# Reading a Nanobody Interface One Mutation at a Time

The target is a ubiquitin-like protein from Bilateria, and the binder is a nanobody, a single antibody domain of 118 residues. Residues in both chains are numbered sequentially from the first one shown.

Target sequence: MSSSVPADMINLRLILVSGKTKEFLYSPNDSAADIAKHVYDNWPMDWEEEQVSSPNILRLIYQGRFLHGNVTLGALKLPLGKTTVMHLVARETLPEPNSQGQRNREKTGESNCCVIL

Starting nanobody: QVQLVESGGGLVQAGGSLRLSCAASGSISSINLMGWYRQAPGKERELVAAITTGQGNPYYADSVKGRFTISRDNAKNTVYLQMNSLKPEDTAVYYCAAINLLEELIYWGQGTQVTVSS

Predicted structure:
Amino acid sequence: MSSSVPADMINLRLILVSGKTKEFLYSPNDSAADIAKHVYDNWPMDWEEEQVSSPNILRLIYQGRFLHGNVTLGALKLPLGKTTVMHLVARETLPEPNSQGQRNREKTGESNCCVIL
Amino acid sequence: QVQLVESGGGLVQAGGSLRLSCAASGSISSINLMGWYRQAPGKERELVAAITTGQGNPYYADSVKGRFTISRDNAKNTVYLQMNSLKPEDTAVYYCAAINLLEELIYWGQGTQVTVSS
């Protein structure tokens, strides 16, 4: 658990699509974009196979939604001194068997397909 | 559009097992990650397990490691959650989620109830 986490910080356990995890400490004032940039600049050595070309393609998923880049951890009301789990994913192109082109939909973690805005 | 239909929930005694299924249909070729979340009454939704649609790399929450196994049948576009050694604290509605990373879209099923009695 997170009993060693500073009482005024939030410990983020980030999960990659590969299943690898790493923990980082942040303050409530850090935004999703700040965190993405920080992780990019401090990329763990054991994540070499998952290295990305830019912090701008990194996204955080929390409680099943993508976080907008300017959302702070404090705005999410995350518990201080505790560990919170999020996916850290990279926006990437994948081979598509049926080539379904997609017009852009909401890109900030608010889905138009499953949840009405 | 992606539709997700969960099944396999129910009532089971502590120590028992259940197998959840999540069948995906529609525009599924662009889905990169599928997984299970759960929400107990009065609690926040939490990630339980996730699996990539390509290599099948799983992730498990600490609370379920060693007891739950996530798997995927690519031919049927179905994700399974085998839940063993169930505890009353596993009681929740379990939701399947499918994630399109390129478009940053997340699709949800309607949920299936799992109740573990002591």

Every structure and every binding outcome described here is computed; none has been measured.

The starting design meets the target with all three of its variable loops (CDRs) and part of its framework. At the center are greasy side chains. In CDR3, the binder's I99 rests against the target's I61 and F66, L101 covers the target's V89, and I106 sits over the target's G64, R65 and F66. In CDR1, L33 lies against the target's H87. In CDR2, T52 meets the target's V17, N57 meets S18, and Y59 covers I15 and T21.

Charges and hydrogen bonds frame this core. The binder's E104 forms salt bridges with the target's R59 and R91, and framework residue D62 forms another with the target's R13. The backbone of L102 hydrogen-bonds to the target's R91. The framework residues Y37, E44, R45 and W108 gather around the target's Y62, Q63 and G64.

Each variant below is built on the template, meaning the best design so far, and is compared with it. A mutation enters the template only if its variant is predicted to be an improvement.

## 1. L101→D

This mutation exchanges a greasy CDR3 side chain for a short, acidic one. It is predicted to be deleterious, and the template stays as it is. In the template, L101 lies against the target's V89. With D101, the model finds no placement reliable enough to read contacts from. A likely reason is that a negative charge is poorly suited to a spot beside a valine.

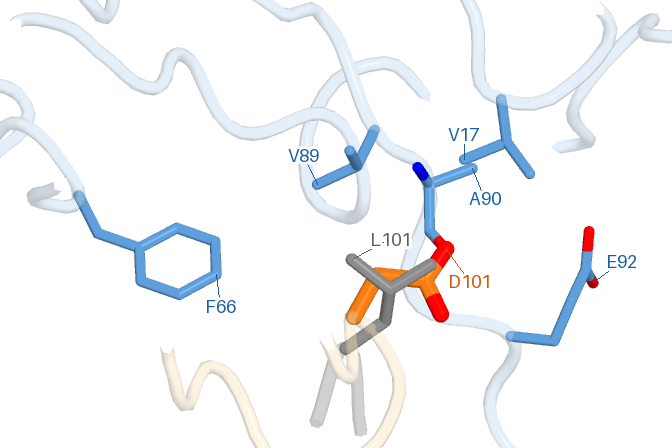
Close-up of L101→D, with the old side chain in gray, the new one in orange and the target's V17, F66, V89, A90 and E92 in blue. Only one of the repeated predictions is pictured each time, with dashes for its possible hydrogen bonds; the text counts only contacts that most of the models share.

## 2. S29→H/N57→K

Here S29 in CDR1 becomes histidine and N57 in CDR2 becomes lysine. The calculation disfavors the pair, so neither mutation is kept. S29 only grazes the target's P97 to begin with, and H29 makes no lasting contact. N57 sits firmly against the target's S18, whereas K57 just brushes it, and the whole binder shifts. The long, charged lysine may be a poor match for a small serine, but the two mutations are not tested apart.

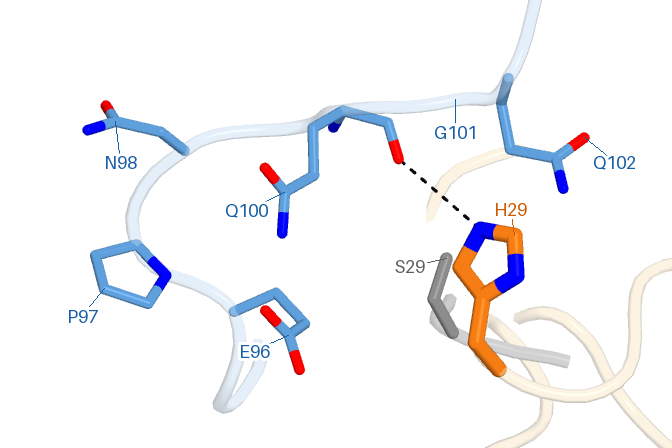
Close-up of S29→H near the target's E96, P97, N98, Q100, G101 and Q102.

## 3. T52→W/L101→D

This variant puts a bulky tryptophan at position 52 in CDR2 and combines it with the aspartate at position 101 seen in the first variant. It is predicted to bind far more weakly than the template, which is retained. T52 normally covers the target's V17 and L101 covers V89, but neither replacement has a dependable position in the model. The pair falls further than L101→D did alone, which suggests that W52 brings no rescue and may add harm, perhaps through its size.

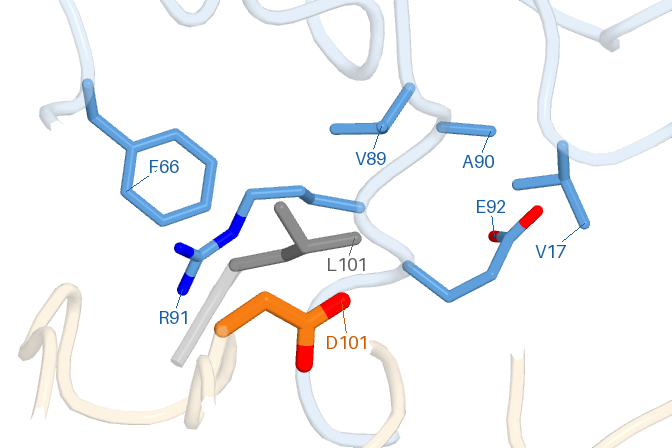
Close-up of L101→D in the double variant, with the target's V17, F66, V89, A90, R91 and E92.

## 4. Y59→P

Tyrosine 59, in CDR2, becomes proline. The change is predicted to be deleterious and is dropped. The aromatic ring of Y59 covers the target's I15 and T21, while P59 cannot be placed with any certainty. Proline is smaller and has no aromatic ring, so it probably cannot cover the same surface.

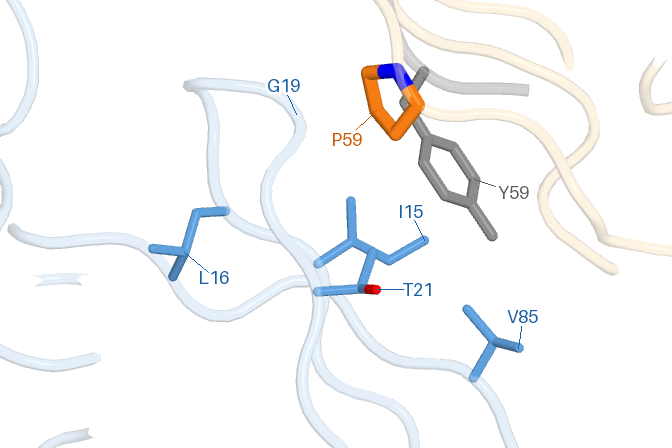
Close-up of Y59→P beside the target's I15, L16, G19, T21 and V85.

## 5. E103→S/E104→H

Two neighboring acids in CDR3 are replaced, one by serine and the other by histidine. The variant is predicted to bind more weakly, and the template is unchanged. The two glutamates have very different roles: E103 only skims the target's R105, while E104 pairs with R59 and R91 and also lies against F66. The model gives no trustworthy placement for S103 or H104. Losing the negative charge that faces two arginines is the likelier source of harm, though this variant alone cannot prove it.

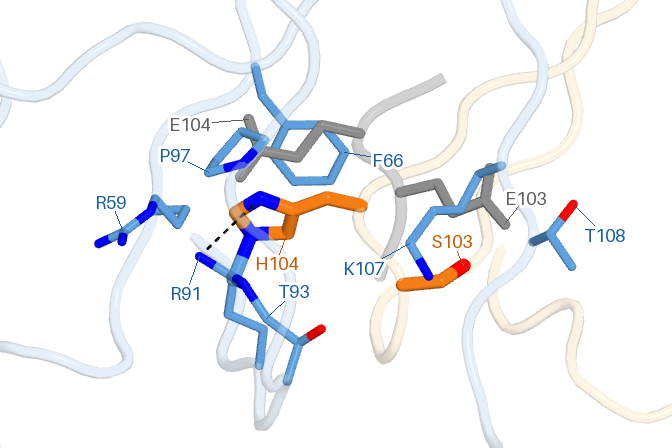
Close-up of E103→S and E104→H, with the target's R59, F66, R91, T93, P97, K107 and T108.

## 6. L33→W/L102→D

Leucine 33 in CDR1 becomes tryptophan, and leucine 102 in CDR3 becomes aspartate. The calculation disfavors this combination, and both leucines stay. L33 rests on the target's H87, and the backbone of L102 hydrogen-bonds to the target's R91. Neither new residue settles into a position that can be trusted. Tryptophan may simply be too large for the space leucine fills, but the effects of the two mutations cannot be separated.

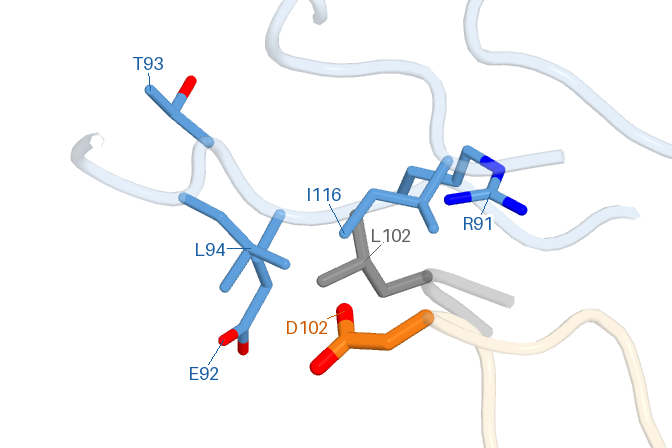
Close-up of L102→D near the target's R91, E92, T93, L94 and I116.

## 7. N57→Q/Y107→W

This variant lengthens N57 in CDR2 to glutamine and enlarges Y107, near the end of CDR3, to tryptophan. It is predicted to be deleterious, and the template carries on without it. N57 packs against the target's S18, whereas Y107 has no lasting contact with the target. Neither replacement is placed reliably. Glutamine keeps the amide but adds length, which may upset the fit at S18; a contribution from W107 cannot be excluded.

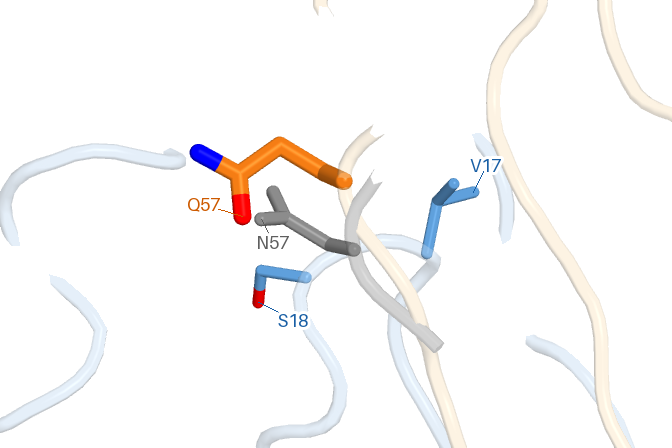
Close-up of N57→Q beside the target's V17 and S18.

## 8. I106→L

Isoleucine 106, in CDR3, becomes leucine, an equally greasy side chain of the same size but a different shape. The variant is predicted to bind more weakly, and I106 remains. In the template, it covers the target's G64, R65 and F66, but the model does not place L106 with confidence. Since greasiness and size barely change, side-chain shape is the plausible cause.

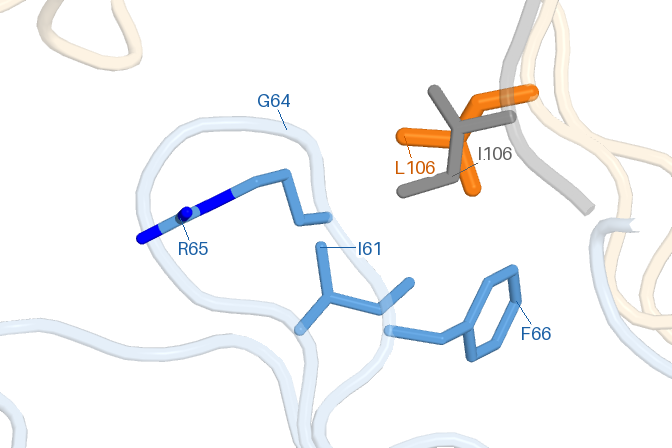
Close-up of I106→L with the target's I61, G64, R65 and F66.

## 9. T52→Y/Y59→H

Two CDR2 positions change together: T52 gains a large aromatic ring, and Y59 gives one up for the smaller ring of histidine. The outcome is predicted to be deleterious, and neither mutation is adopted. T52 covers the target's V17, while Y59 covers I15 and T21. Both new side chains lack a dependable position. Excess bulk at 52 and a smaller, more polar ring at 59 are both reasonable suspects, and the calculation does not choose between them.

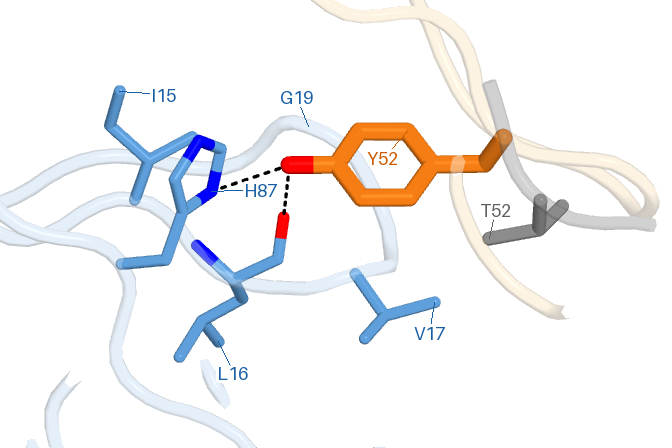
Close-up of T52→Y near the target's I15, L16, V17, G19 and H87.

## 10. I99→L

Isoleucine 99, in the middle of the CDR3 contact, becomes leucine. This conservative mutation is disfavored by the calculation, so I99 is kept. Both the old and the new side chain pack against the target's I61 and F66, although the binder shifts as a whole. The contacts therefore do not explain the loss.

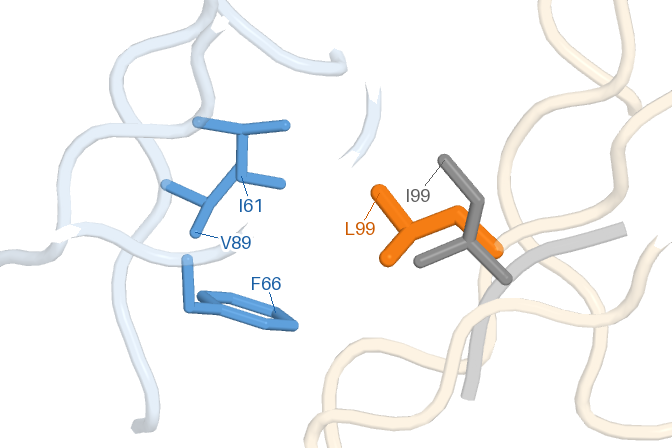
Close-up of I99→L against the target's I61, F66 and V89.

## 11. E103→K

At position 103 in CDR3, an acid becomes a base. The mutation is predicted to be neutral; with nothing gained, it is not carried forward. E103 makes only slight contact with the target's R105, and K103 has no steady contact at all, though the pose moves somewhat. Reversing the charge probably matters little because this side chain does so little at the interface.

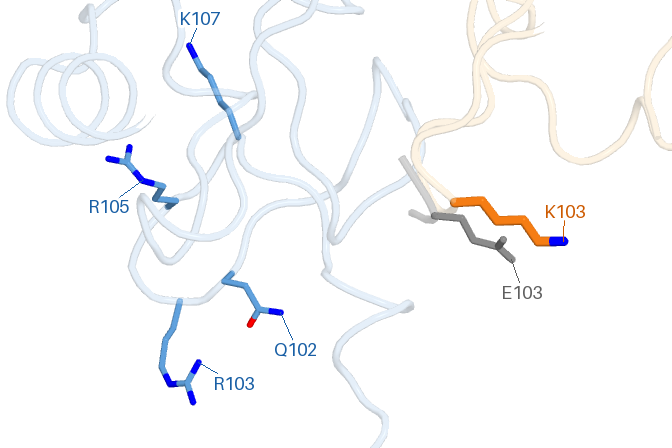
Close-up of E103→K with the target's Q102, R103, R105 and K107.

## 12. L102→R/I106→V

Two CDR3 residues change: L102 becomes arginine, and I106 is trimmed to valine. The variant is predicted to bind far more tightly, and both mutations enter the template. R102 now packs on the target's E92, where L102 had offered a backbone hydrogen bond to R91. V106 keeps its contact with the target's F66 but loses those with G64 and R65. The pose shifts, and the backbone of N57 gains a hydrogen bond with the backbone of the target's S18. The opposite charges of R102 and E92 may help, but the two mutations are not tested separately, so neither can take the credit.

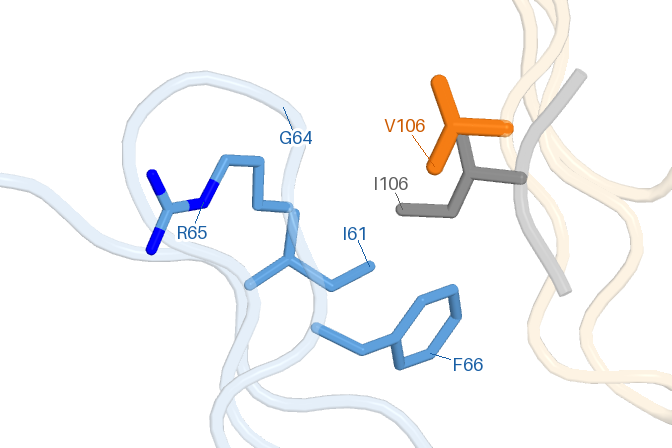
Close-up of I106→V beside the target's I61, G64, R65 and F66.

## 13. L101→Q/R102→K

In the new template, L101 becomes glutamine and R102 becomes lysine. The pair is predicted to be strongly deleterious and is rejected. Q101 still packs on the target's V89, and its side chain adds a hydrogen bond to the backbone of A90. K102 leaves E92, its backbone bonding to R91 instead. At N57, packing on the target's S18 replaces the backbone hydrogen bond. These exchanges do not account for so large a drop, though a polar side chain against V89 may be part of it.

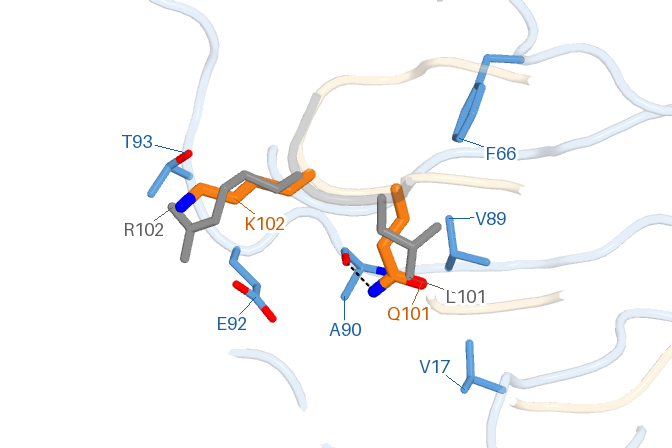
Close-up of L101→Q and R102→K, with the old binder laid onto the new pose and the target's V17, F66, V89, A90, E92 and T93 shown.

## 14. L33→I

Leucine 33 in CDR1 becomes isoleucine, which has the same size but branches differently. The variant is predicted to bind far more weakly, and L33 stays. I33 loses the packing on the target's H87 and only touches V17 and V89 lightly. Elsewhere, E44 gains a hydrogen bond to the target's Y62 and L101 gains packing on F66, while N57 again trades its backbone bond to S18 for packing. The gains evidently do not compensate in the calculation; the changed side-chain shape may be what costs the H87 contact.

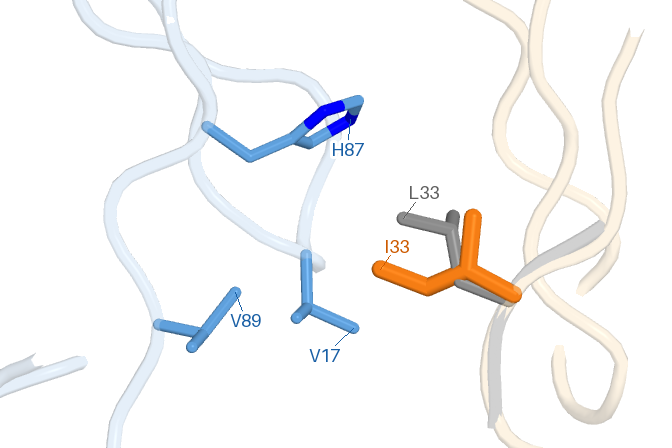
Close-up of L33→I, with the old binder laid onto the new pose and the target's V17, H87 and V89 shown.

## 15. T52→S

Threonine 52, in CDR2, loses a methyl group to become serine. The mutation is predicted to be beneficial and joins R102 and V106 in the template. S52 touches the target's V17 more lightly than T52 did. The pose shifts, however, and the binder's Y59 now packs on the target's V85. The smaller side chain may allow this closer fit around Y59.

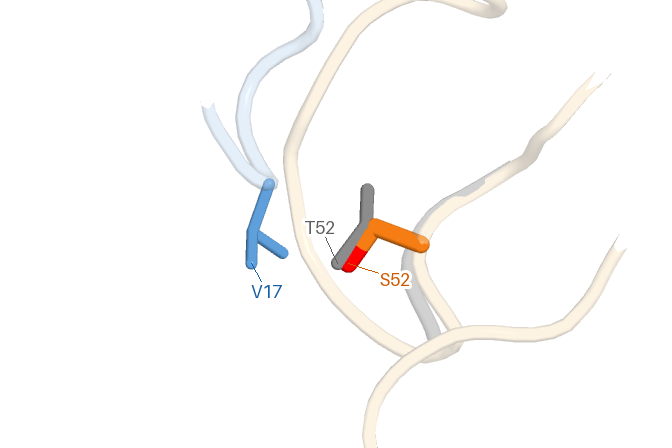
Close-up of T52→S beside the target's V17.

## 16. I99→R

Isoleucine 99 in CDR3 becomes arginine, which is long and positively charged. The calculation strongly disfavors it, and I99 is retained. I99 packs on the target's I61 and F66, whereas R99 has no placement that can be relied on. A charge is probably unwelcome between two such greasy residues.

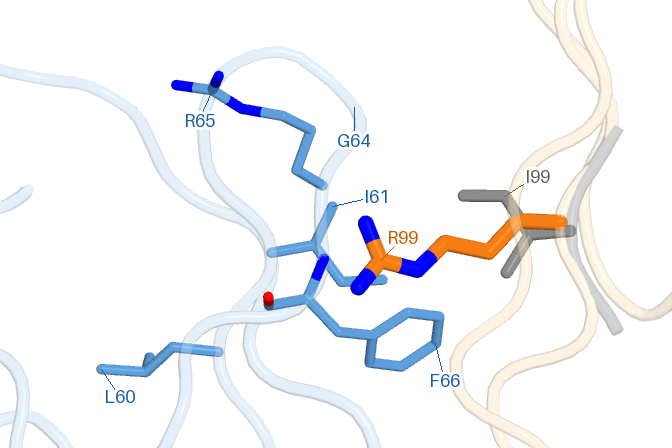
Close-up of I99→R, with the variant laid onto the earlier design's pose and the target's L60, I61, G64, R65 and F66 shown.

## 17. Y59→G/R102→Y

Tyrosine 59 in CDR2 is cut back to glycine, and R102 in CDR3 becomes tyrosine. The pair is predicted to be strongly deleterious, so the template does not change. Y59 covers the target's I15, T21 and V85, but G59 only brushes I15 and G19. At 102, the template's backbone hydrogen bond to R91 gives way to packing of Y102 on L94. The pose shifts, E44 packs on the target's Q63, and Y37 loses its hydrogen bond to the backbone of G64. Glycine has no side chain with which to replace the tyrosine's cover, though Y102 may also contribute.

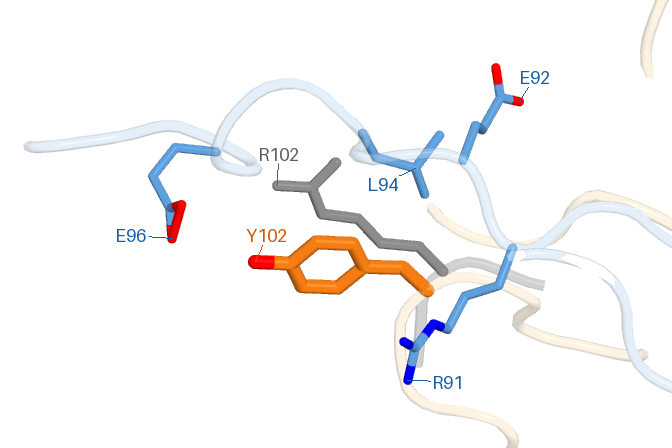
Close-up of R102→Y near the target's R91, E92, L94 and E96.

## The final design

The best design is the template from variant 15: the starting nanobody with T52→S, L102→R and I106→V. It is predicted to bind far more tightly than the starting design.

Final nanobody: QVQLVESGGGLVQAGGSLRLSCAASGSISSINLMGWYRQAPGKERELVAAISTGQGNPYYADSVKGRFTISRDNAKNTVYLQMNSLKPEDTAVYYCAAINLREELVYWGQGTQVTVSS

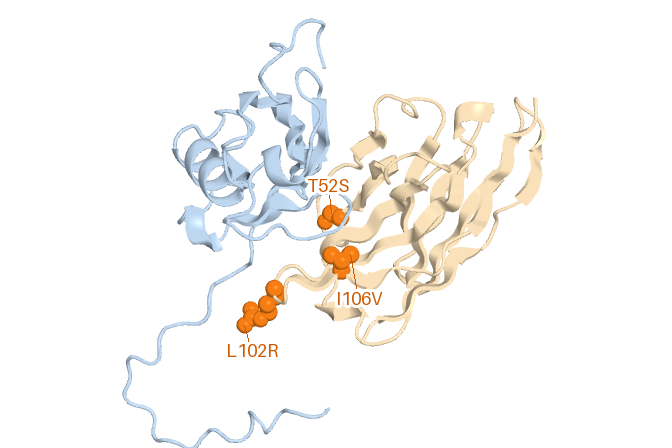
The whole final complex, with the target in pale blue, the binder in pale orange and the side chains that differ from the start as orange spheres.

## What this target wants from a binder

The predictions favor a greasy center in CDR3. Position 99 calls for isoleucine: leucine is worse despite the same contacts, and arginine is far worse. Position 101 should stay leucine beside the target's V89; aspartate fails alone, and glutamine fails in a pair. At 106, leucine is disfavored, while valine appears in the large improvement shared with R102.

That shared credit also limits what can be said about 102. Arginine is the best residue seen there, but aspartate, lysine and tyrosine were each tried only alongside another mutation.

Around the center, shape and size matter. Position 33 favors leucine over isoleucine, and tryptophan did poorly in a pair. Position 59 wants the broad tyrosine ring: proline fails alone, and histidine and glycine fail in pairs. Position 52 favors the small serine, while tryptophan and tyrosine appear only in losing pairs. Asparagine at 57 looks worth keeping, though its replacements were never isolated.

For charge, an acid at 104 suits the target's R59 and R91. Its one replacement came with a change at 103, but 103 tolerates charge reversal, which points toward 104 as the sensitive site. The framework contacts of Y37, E44, D62 and W108 persist in the final model but were never mutated, so their importance remains an inference.

The main things to avoid are charge in the greasy center, bulk at 52 and loss of the ring at 59.